The target is a bacterial rhodanese-related sulfurtransferase.

Target sequence: MTDDNLSWLSRWYLAQCDGDWEHSHGVTIGTLDNPGWWLRIDLSGTPMEGRAFARVEHGEPSSDLDEWQLTGSWWVAQVKGGTFEVACGPLDLVAAVGVFRRWVATLA

Starting nanobody, numbered sequentially along the chain: EVQLVESGGGLVQAGGSLRLSCAASGSIAGMLEAGWYRQAPGKQRVVVASIIGQVLARYSNSVKGRFTISRDNAKNTVYLQMNSLKPEDTAVYYCWLKNVRKNEYWGQGTQVTVSS

Modelled complex:
Amino acid sequence: MTDDNLSWLSRWYLAQCDGDWEHSHGVTIGTLDNPGWWLRIDLSGTPMEGRAFARVEHGEPSSDLDEWQLTGSWWVAQVKGGTFEVACGPLDLVAAVGVFRRWVATLA
Amino acid sequence: EVQLVESGGGLVQAGGSLRLSCAASGSIAGMLEAGWYRQAPGKQRVVVASIIGQVLARYSNSVKGRFTISRDNAKNTVYLQMNSLKPEDTAVYYCWLKNVRKNEYWGQGTQVTVSS
């Protein structure tokens, strides 16, 4: 790896900035109520707009409101409505960014 | 400053279905979490379903397999599809949103009554 995923995301974001896009679009990162992160990337006006993405699940993200706070690595990602979203465990933010990075790398 | 208005409640026979809608007055695309709570007469308000972004839906054990939460960010609307309804599902149902700064927004509630 020639650079870490967070540095890569920073450069990807800058590449989308054209004096216009960054005023209405961008990247949002927040923490979940249970330990974890949510990352949202608006794809409108980027090269990734409209590209297919197969939902990614890693680990055991729980559908039970009382049970998914278990330790261990997990993430779930999808594209819907022109946005890329991933939710992940408290130590998984770098890996979650990596899901987006690998998808972007599929461009010709 | 987002206002939420629920609709779709009513009277239904046991075994029936209802679909609740929650219309937001502004964009929900940046809302980290959306959910549905319910409060039966004389009981505490409890969560029945939530969805993180558009990626991970979660349910209480009492409704798992029967209820489905979804959100449509283009329509600024959150839904709760309720199937196989039981009399114990009778409650006021409240829509709820939370943004990344942890501000919470609540609707006024919609009554669901399930007759035996």

All structures and binding changes here come from computational prediction, with nothing measured in the lab.

With M to I at position 31, in CDR1, the binder is predicted to bind the target far less tightly. The methionine only grazes target W38, and the variant has no reliable pose. So faint a contact hardly explains the loss, though a branched side chain might disturb the loop's shape.

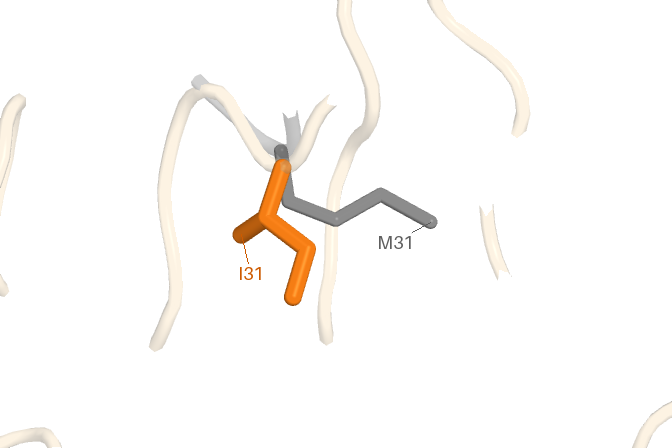
M to I at position 31, overlaid on the parent's pose with no target residue in range; close-ups show the old side chain in gray, the new in orange and target residues in blue. Only one of the repeated predictions is pictured each time, with dashes for its possible hydrogen bonds; the text goes by what most predictions agree on, which may be fewer bonds.

With S to V at position 50, in CDR2, the modelled complex seems more tightly bound. Serine scarcely reaches target L65, whereas valine packs against it. A small hydrophobic group probably suits that leucine better than a hydroxyl does. Binder K98 stops packing against target D33, but this variant becomes the parent.

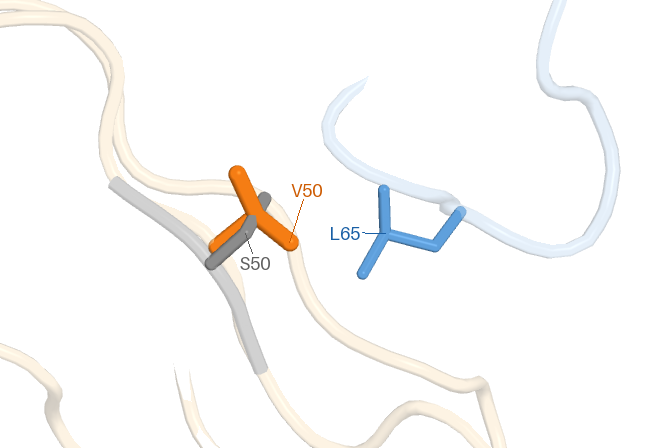
S to V at position 50, with target L65.

On the matter of G to T at position 53, in CDR2, predicted binding suffers badly. Glycine sits at the fringe of target W38 and E85, while threonine packs against the first and hydrogen bonds to the second. These added contacts don't explain the result. Perhaps the loop needs a backbone shape that only glycine adopts easily.

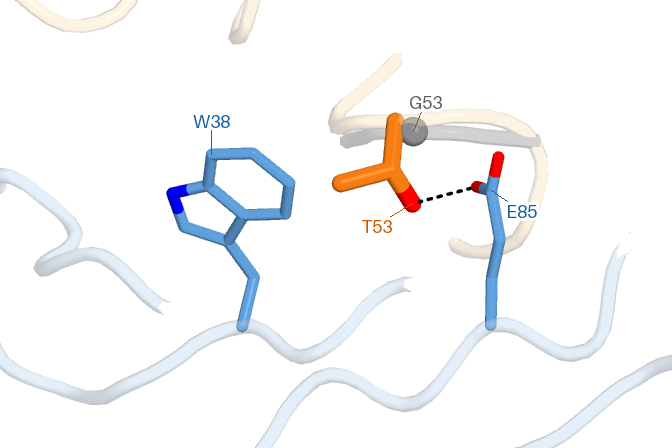
G to T at position 53, with target W38 and E85.

As a result of R to Y at position 58, in CDR2, predicted affinity is lost. Arginine hydrogen bonds to the target backbone at S62, D64 and E67, and tyrosine keeps only the S62 bond, though it still packs against the loop. Binder N61 gains a backbone bond to target D66, while binder A29 loses its bond to target R40. This acidic loop may prefer arginine's positive charge and multiple hydrogen bond donors.

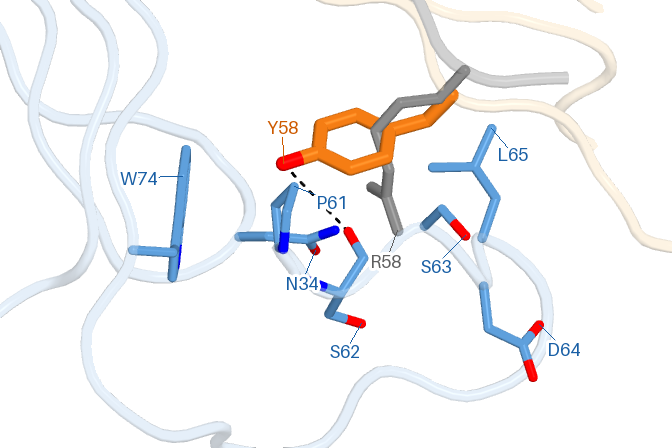
R to Y at position 58, with target residues including S62, S63, D64 and L65.

Following L to Y at position 56, in CDR2, the complex is predicted to be about equally stable. Leucine lies against target P61, W74 and V76. Tyrosine keeps these, reaches S62 and A87, and hydrogen bonds to the S62 backbone. There seems to be room for a ring but no clear reward, so the parent keeps leucine.

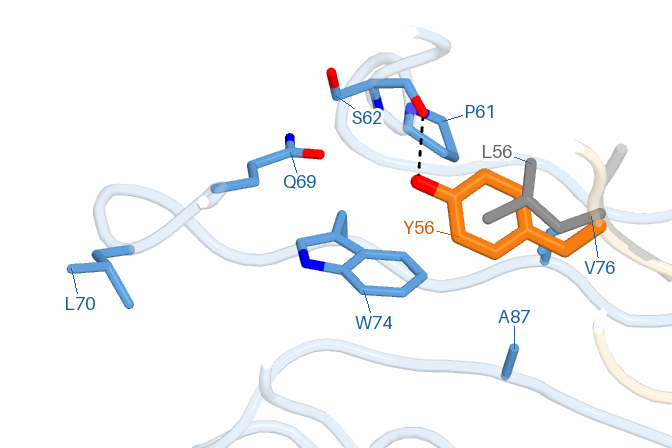
L to Y at position 56, with target residues including P61, S62, W74, V76 and A87.

The predicted verdict on V to E at position 50 together with Y to I at position 59 is greatly reduced binding. In the parent, these CDR2 residues grip one target loop: V50 packs against L65, and Y59 pairs its backbone with S63 and L65. The variant finds no dependable pose. A charge beside leucine is plausibly costly, but the two mutations cannot be judged separately here.

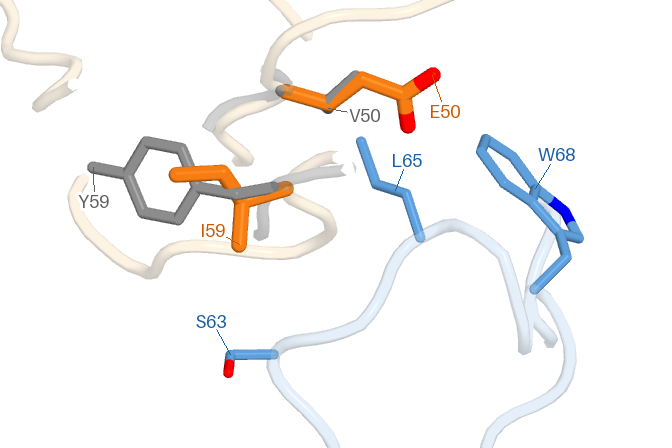
V to E at position 50 and Y to I at position 59, overlaid on the parent's pose, with target S63, L65 and W68.

With I to K at position 52, in CDR2, the binder is expected to bind much less tightly. Isoleucine rests on target L32 and W38, and with lysine the model cannot place the binder convincingly. That hydrophobic patch is probably a poor place to bury a charge.

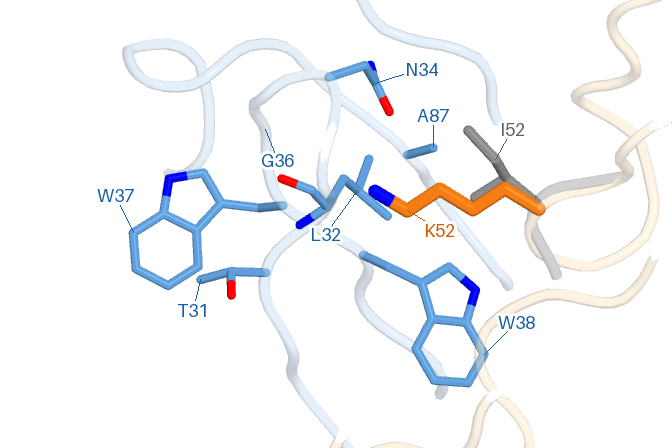
I to K at position 52, overlaid on the parent's pose, with target residues including L32 and W38.

With A to Q at position 29, in CDR1, the modelled complex seems far more loosely bound. Alanine's backbone hydrogen bonds to target R40, which glutamine only brushes, and binder V100 also loses its packing against target W38. The longer side chain may push the loop out of position.

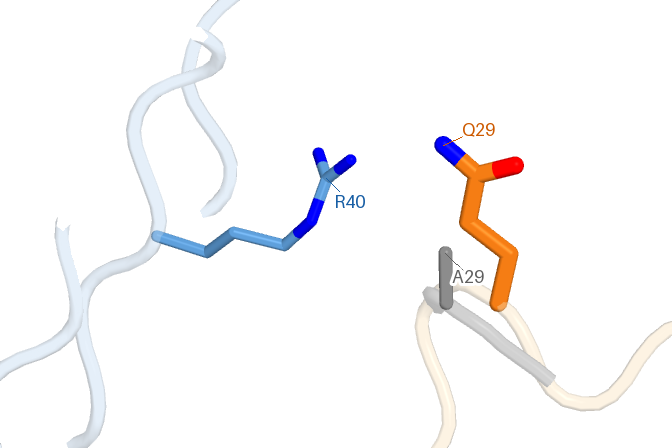
A to Q at position 29, with target R40.

On the matter of E to P at position 33, in CDR1, computed binding suffers severely. The glutamate sits near target D33, so the mutation removes a likely repulsion, yet no trustworthy pose emerges. Proline restricts the backbone and lacks an amide hydrogen, which may cost more than removing the charge saves.

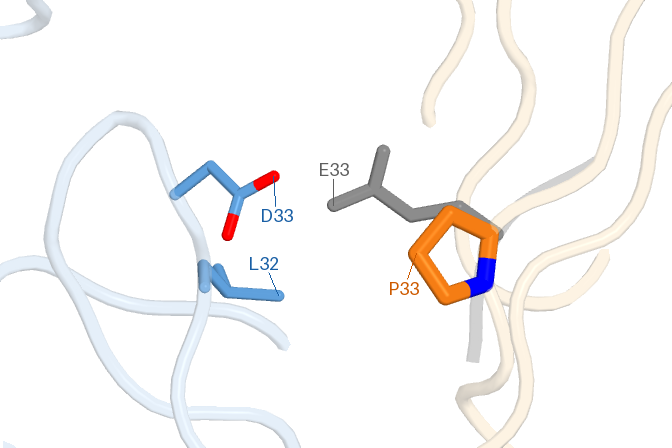
E to P at position 33, overlaid on the parent's pose, with target L32 and D33.

As a result of Q to E at position 54, in CDR2, predicted affinity is gained. Glutamine hydrogen bonds to target E85 and the backbone of K80. Glutamate instead forms a salt bridge with K80, while its backbone bonds to both Q78 and E85. The new attraction appears to outweigh the like charge on E85, and this variant becomes the parent.

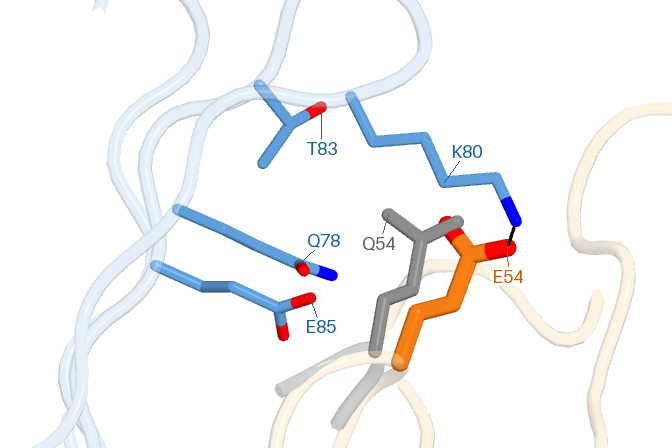
Q to E at position 54, with target Q78, K80, T83 and E85.

Following A to S at position 57, in CDR2, the modelled complex is about as stable as before. Both residues merely skim target S63, so the hydroxyl seems to add little. The parent is unchanged.

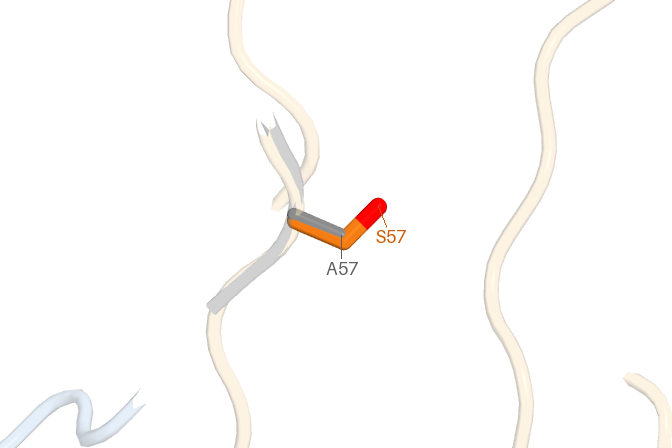
A to S at position 57, with no target residue close enough to draw.

The predicted verdict on E to D at position 54 is essentially unchanged binding. Aspartate keeps the salt bridge to target K80 and the backbone bond to E85. It gives up the Q78 bond and the packing against K80, but also avoids the close approach to E85's charge. Charge seems to matter more than length, and the parent keeps glutamate.

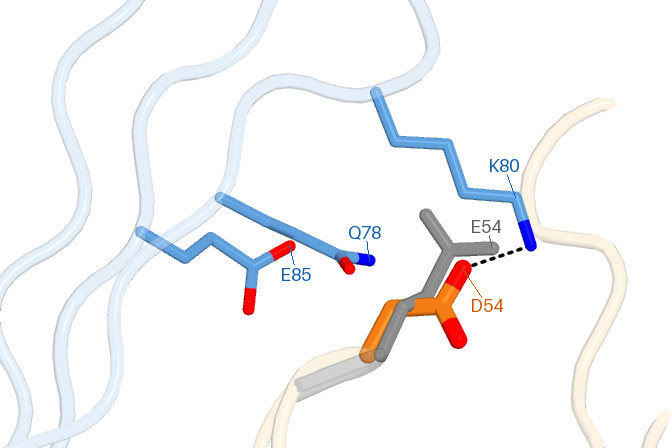
E to D at position 54, with target Q78, K80 and E85.

With R to M at position 58 and K to N at position 102, the binder is predicted to bind less tightly. Methionine preserves the packing against target N34, S63 and L65 but cannot bond to the S62 backbone. In CDR3, asparagine loses lysine's salt bridge to target D33 and its bond to the T31 backbone. Binder N61 picks up a backbone bond to target D66. Either mutation could be responsible, since each removes a positive charge from an acidic neighborhood.

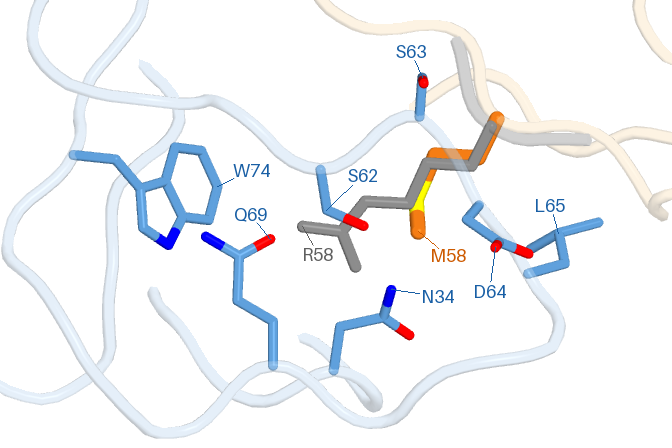
R to M at position 58, with target residues including N34, S62, S63 and L65.

With E to R at position 54, the predicted complex seems much more loosely bound. The glutamate that pairs with target K80 is gone, and the variant has no credible pose. A bulky positive group probably repels that lysine, consistent with both acids doing well here.

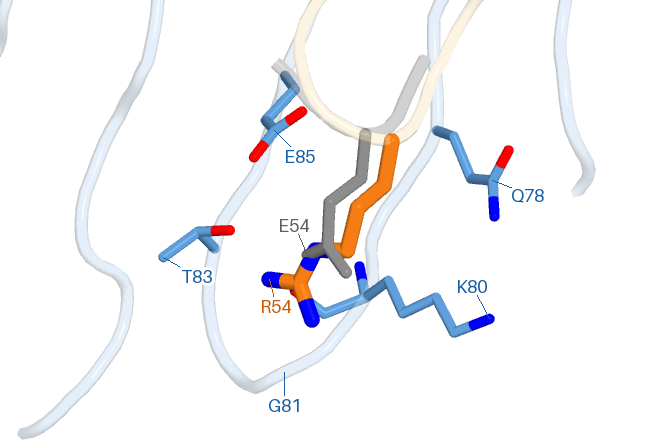
E to R at position 54, with target residues including Q78, K80 and E85.

On the matter of A to S at position 57 combined with W to R at position 96, predicted binding improves. Serine lightly touches target S62 and S63, while position 96, in CDR3, makes no lasting target contact with either side chain. Elsewhere, binder K64 trades packing against target D64 for a hydrogen bond to S63, and binder V100 gains packing against target G30. Serine alone made no clear difference, which points to an indirect effect of the arginine or of the pair. Both mutations enter the parent.

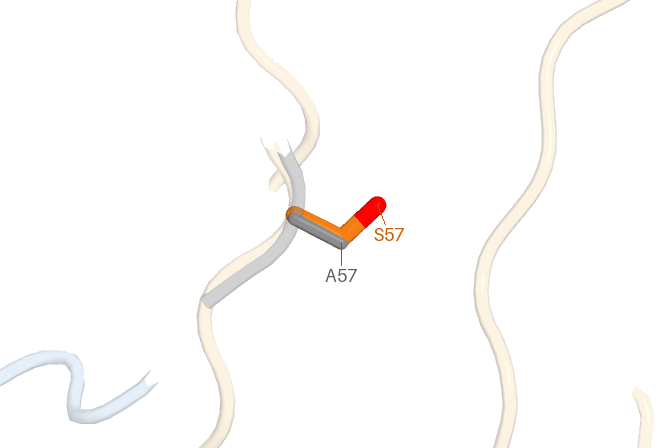
A to S at position 57 in the double variant, with no target residue close enough to draw.

As a result of R to Q at position 58, computed affinity is lost. Glutamine still bonds to the target's S62 backbone and packs against S63 and L65, but loses arginine's hydrogen bond and packing with N34. As with tyrosine, a neutral side chain seems unable to match arginine's charge and spread of bonds.

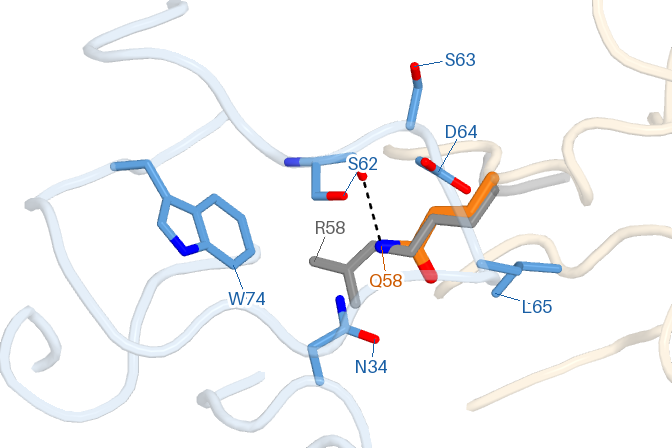
R to Q at position 58, with target residues including N34, S62, S63 and L65.

Following S to G at position 57, the complex is predicted to be less stable. The residue's own faint contact changes little, but binder V55 loses its backbone bond to target E85, and binder K64 its bond to target S63. Since alanine and serine are both tolerated, glycine may make this stretch too flexible.

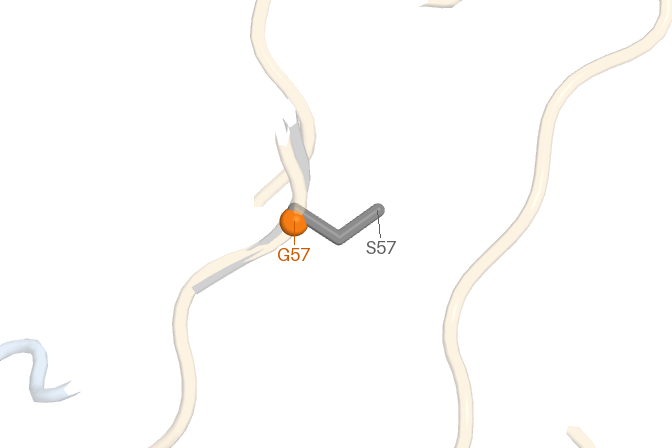
S to G at position 57, with no target residue close enough to draw.

The predicted verdict on L to Y at position 32 together with E to Q at position 54 is sharply reduced binding. In CDR1, tyrosine keeps leucine's packing against target W38, swaps G30 for target L32 and hydrogen bonds to D33. Glutamine gives up the salt bridge to target K80, and neighboring binder V55 loses its hold on target A77 and its backbone bond to E85. Undoing the earlier gain at 54 probably contributes, but tyrosine's share is unknown.

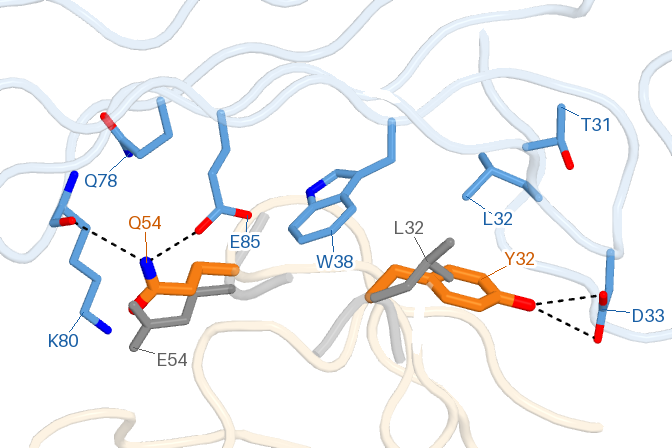
L to Y at position 32 and E to Q at position 54, with target residues including D33, W38, K80 and E85.

With Y to E at position 59, the binder is modelled as binding far less tightly. The backbone pairing with target S63 and L65 disappears, leaving only a glancing contact with L65, and binder R58 stops packing against S63. Tyrosine may hold the backbone in place for these bonds, or the acidic target loop may repel glutamate.

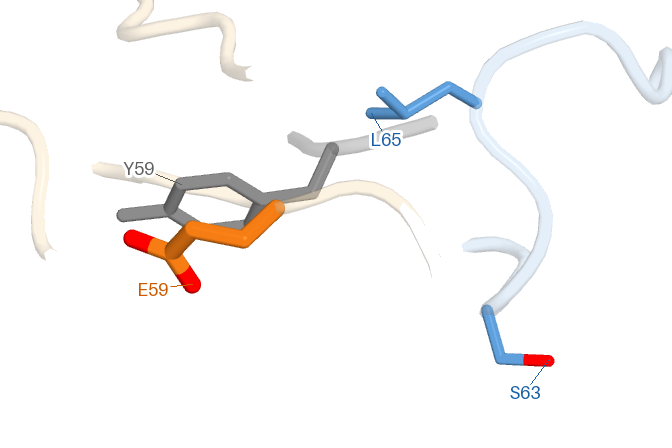
Y to E at position 59, with target S63 and L65.

The best design carries S to V at position 50, Q to E at position 54, A to S at position 57 and W to R at position 96. It is predicted to bind far better than the starting nanobody, with a confidently modelled interface.

Final sequence: EVQLVESGGGLVQAGGSLRLSCAASGSIAGMLEAGWYRQAPGKQRVVVAVIIGEVLSRYSNSVKGRFTISRDNAKNTVYLQMNSLKPEDTAVYYCRLKNVRKNEYWGQGTQVTVSS

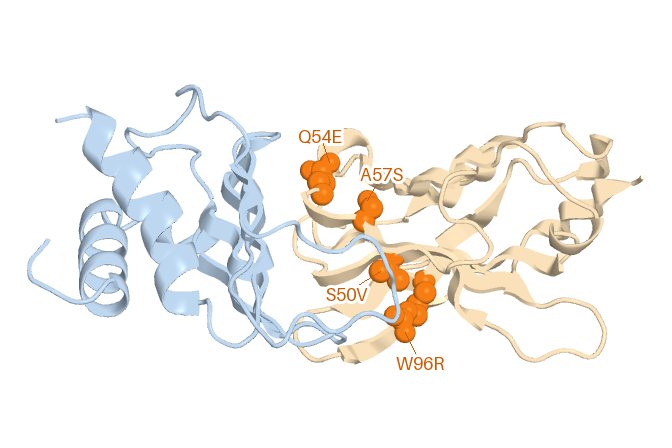
The final complex, with the target in pale blue, the binder in pale orange and the side chains that differ from the start as orange spheres.

For this target, the predictions favor an interface carried mainly by CDR2. They favor a small hydrophobic residue at binder position 50 against target L65, a hydrophobic one at 52 against target L32 and W38, and an acid at 54 facing target K80. Leucine or tyrosine suits position 56, over target W74 and V76, while arginine at 58 and tyrosine at 59 hold the target loop from S62 to L65. Serine at 57 with arginine at 96 also helps, apparently indirectly. Binder K98 and K102 form salt bridges with target D33, though neither was tested alone.

The predictions argue against a positive charge at 52 or 54, a neutral replacement at 58, an acid at 59 and glycine at 57. They also favor keeping binder A29, M31, E33 and G53, where the substitutions tried were very costly, possibly because they disturb the shape of the loops.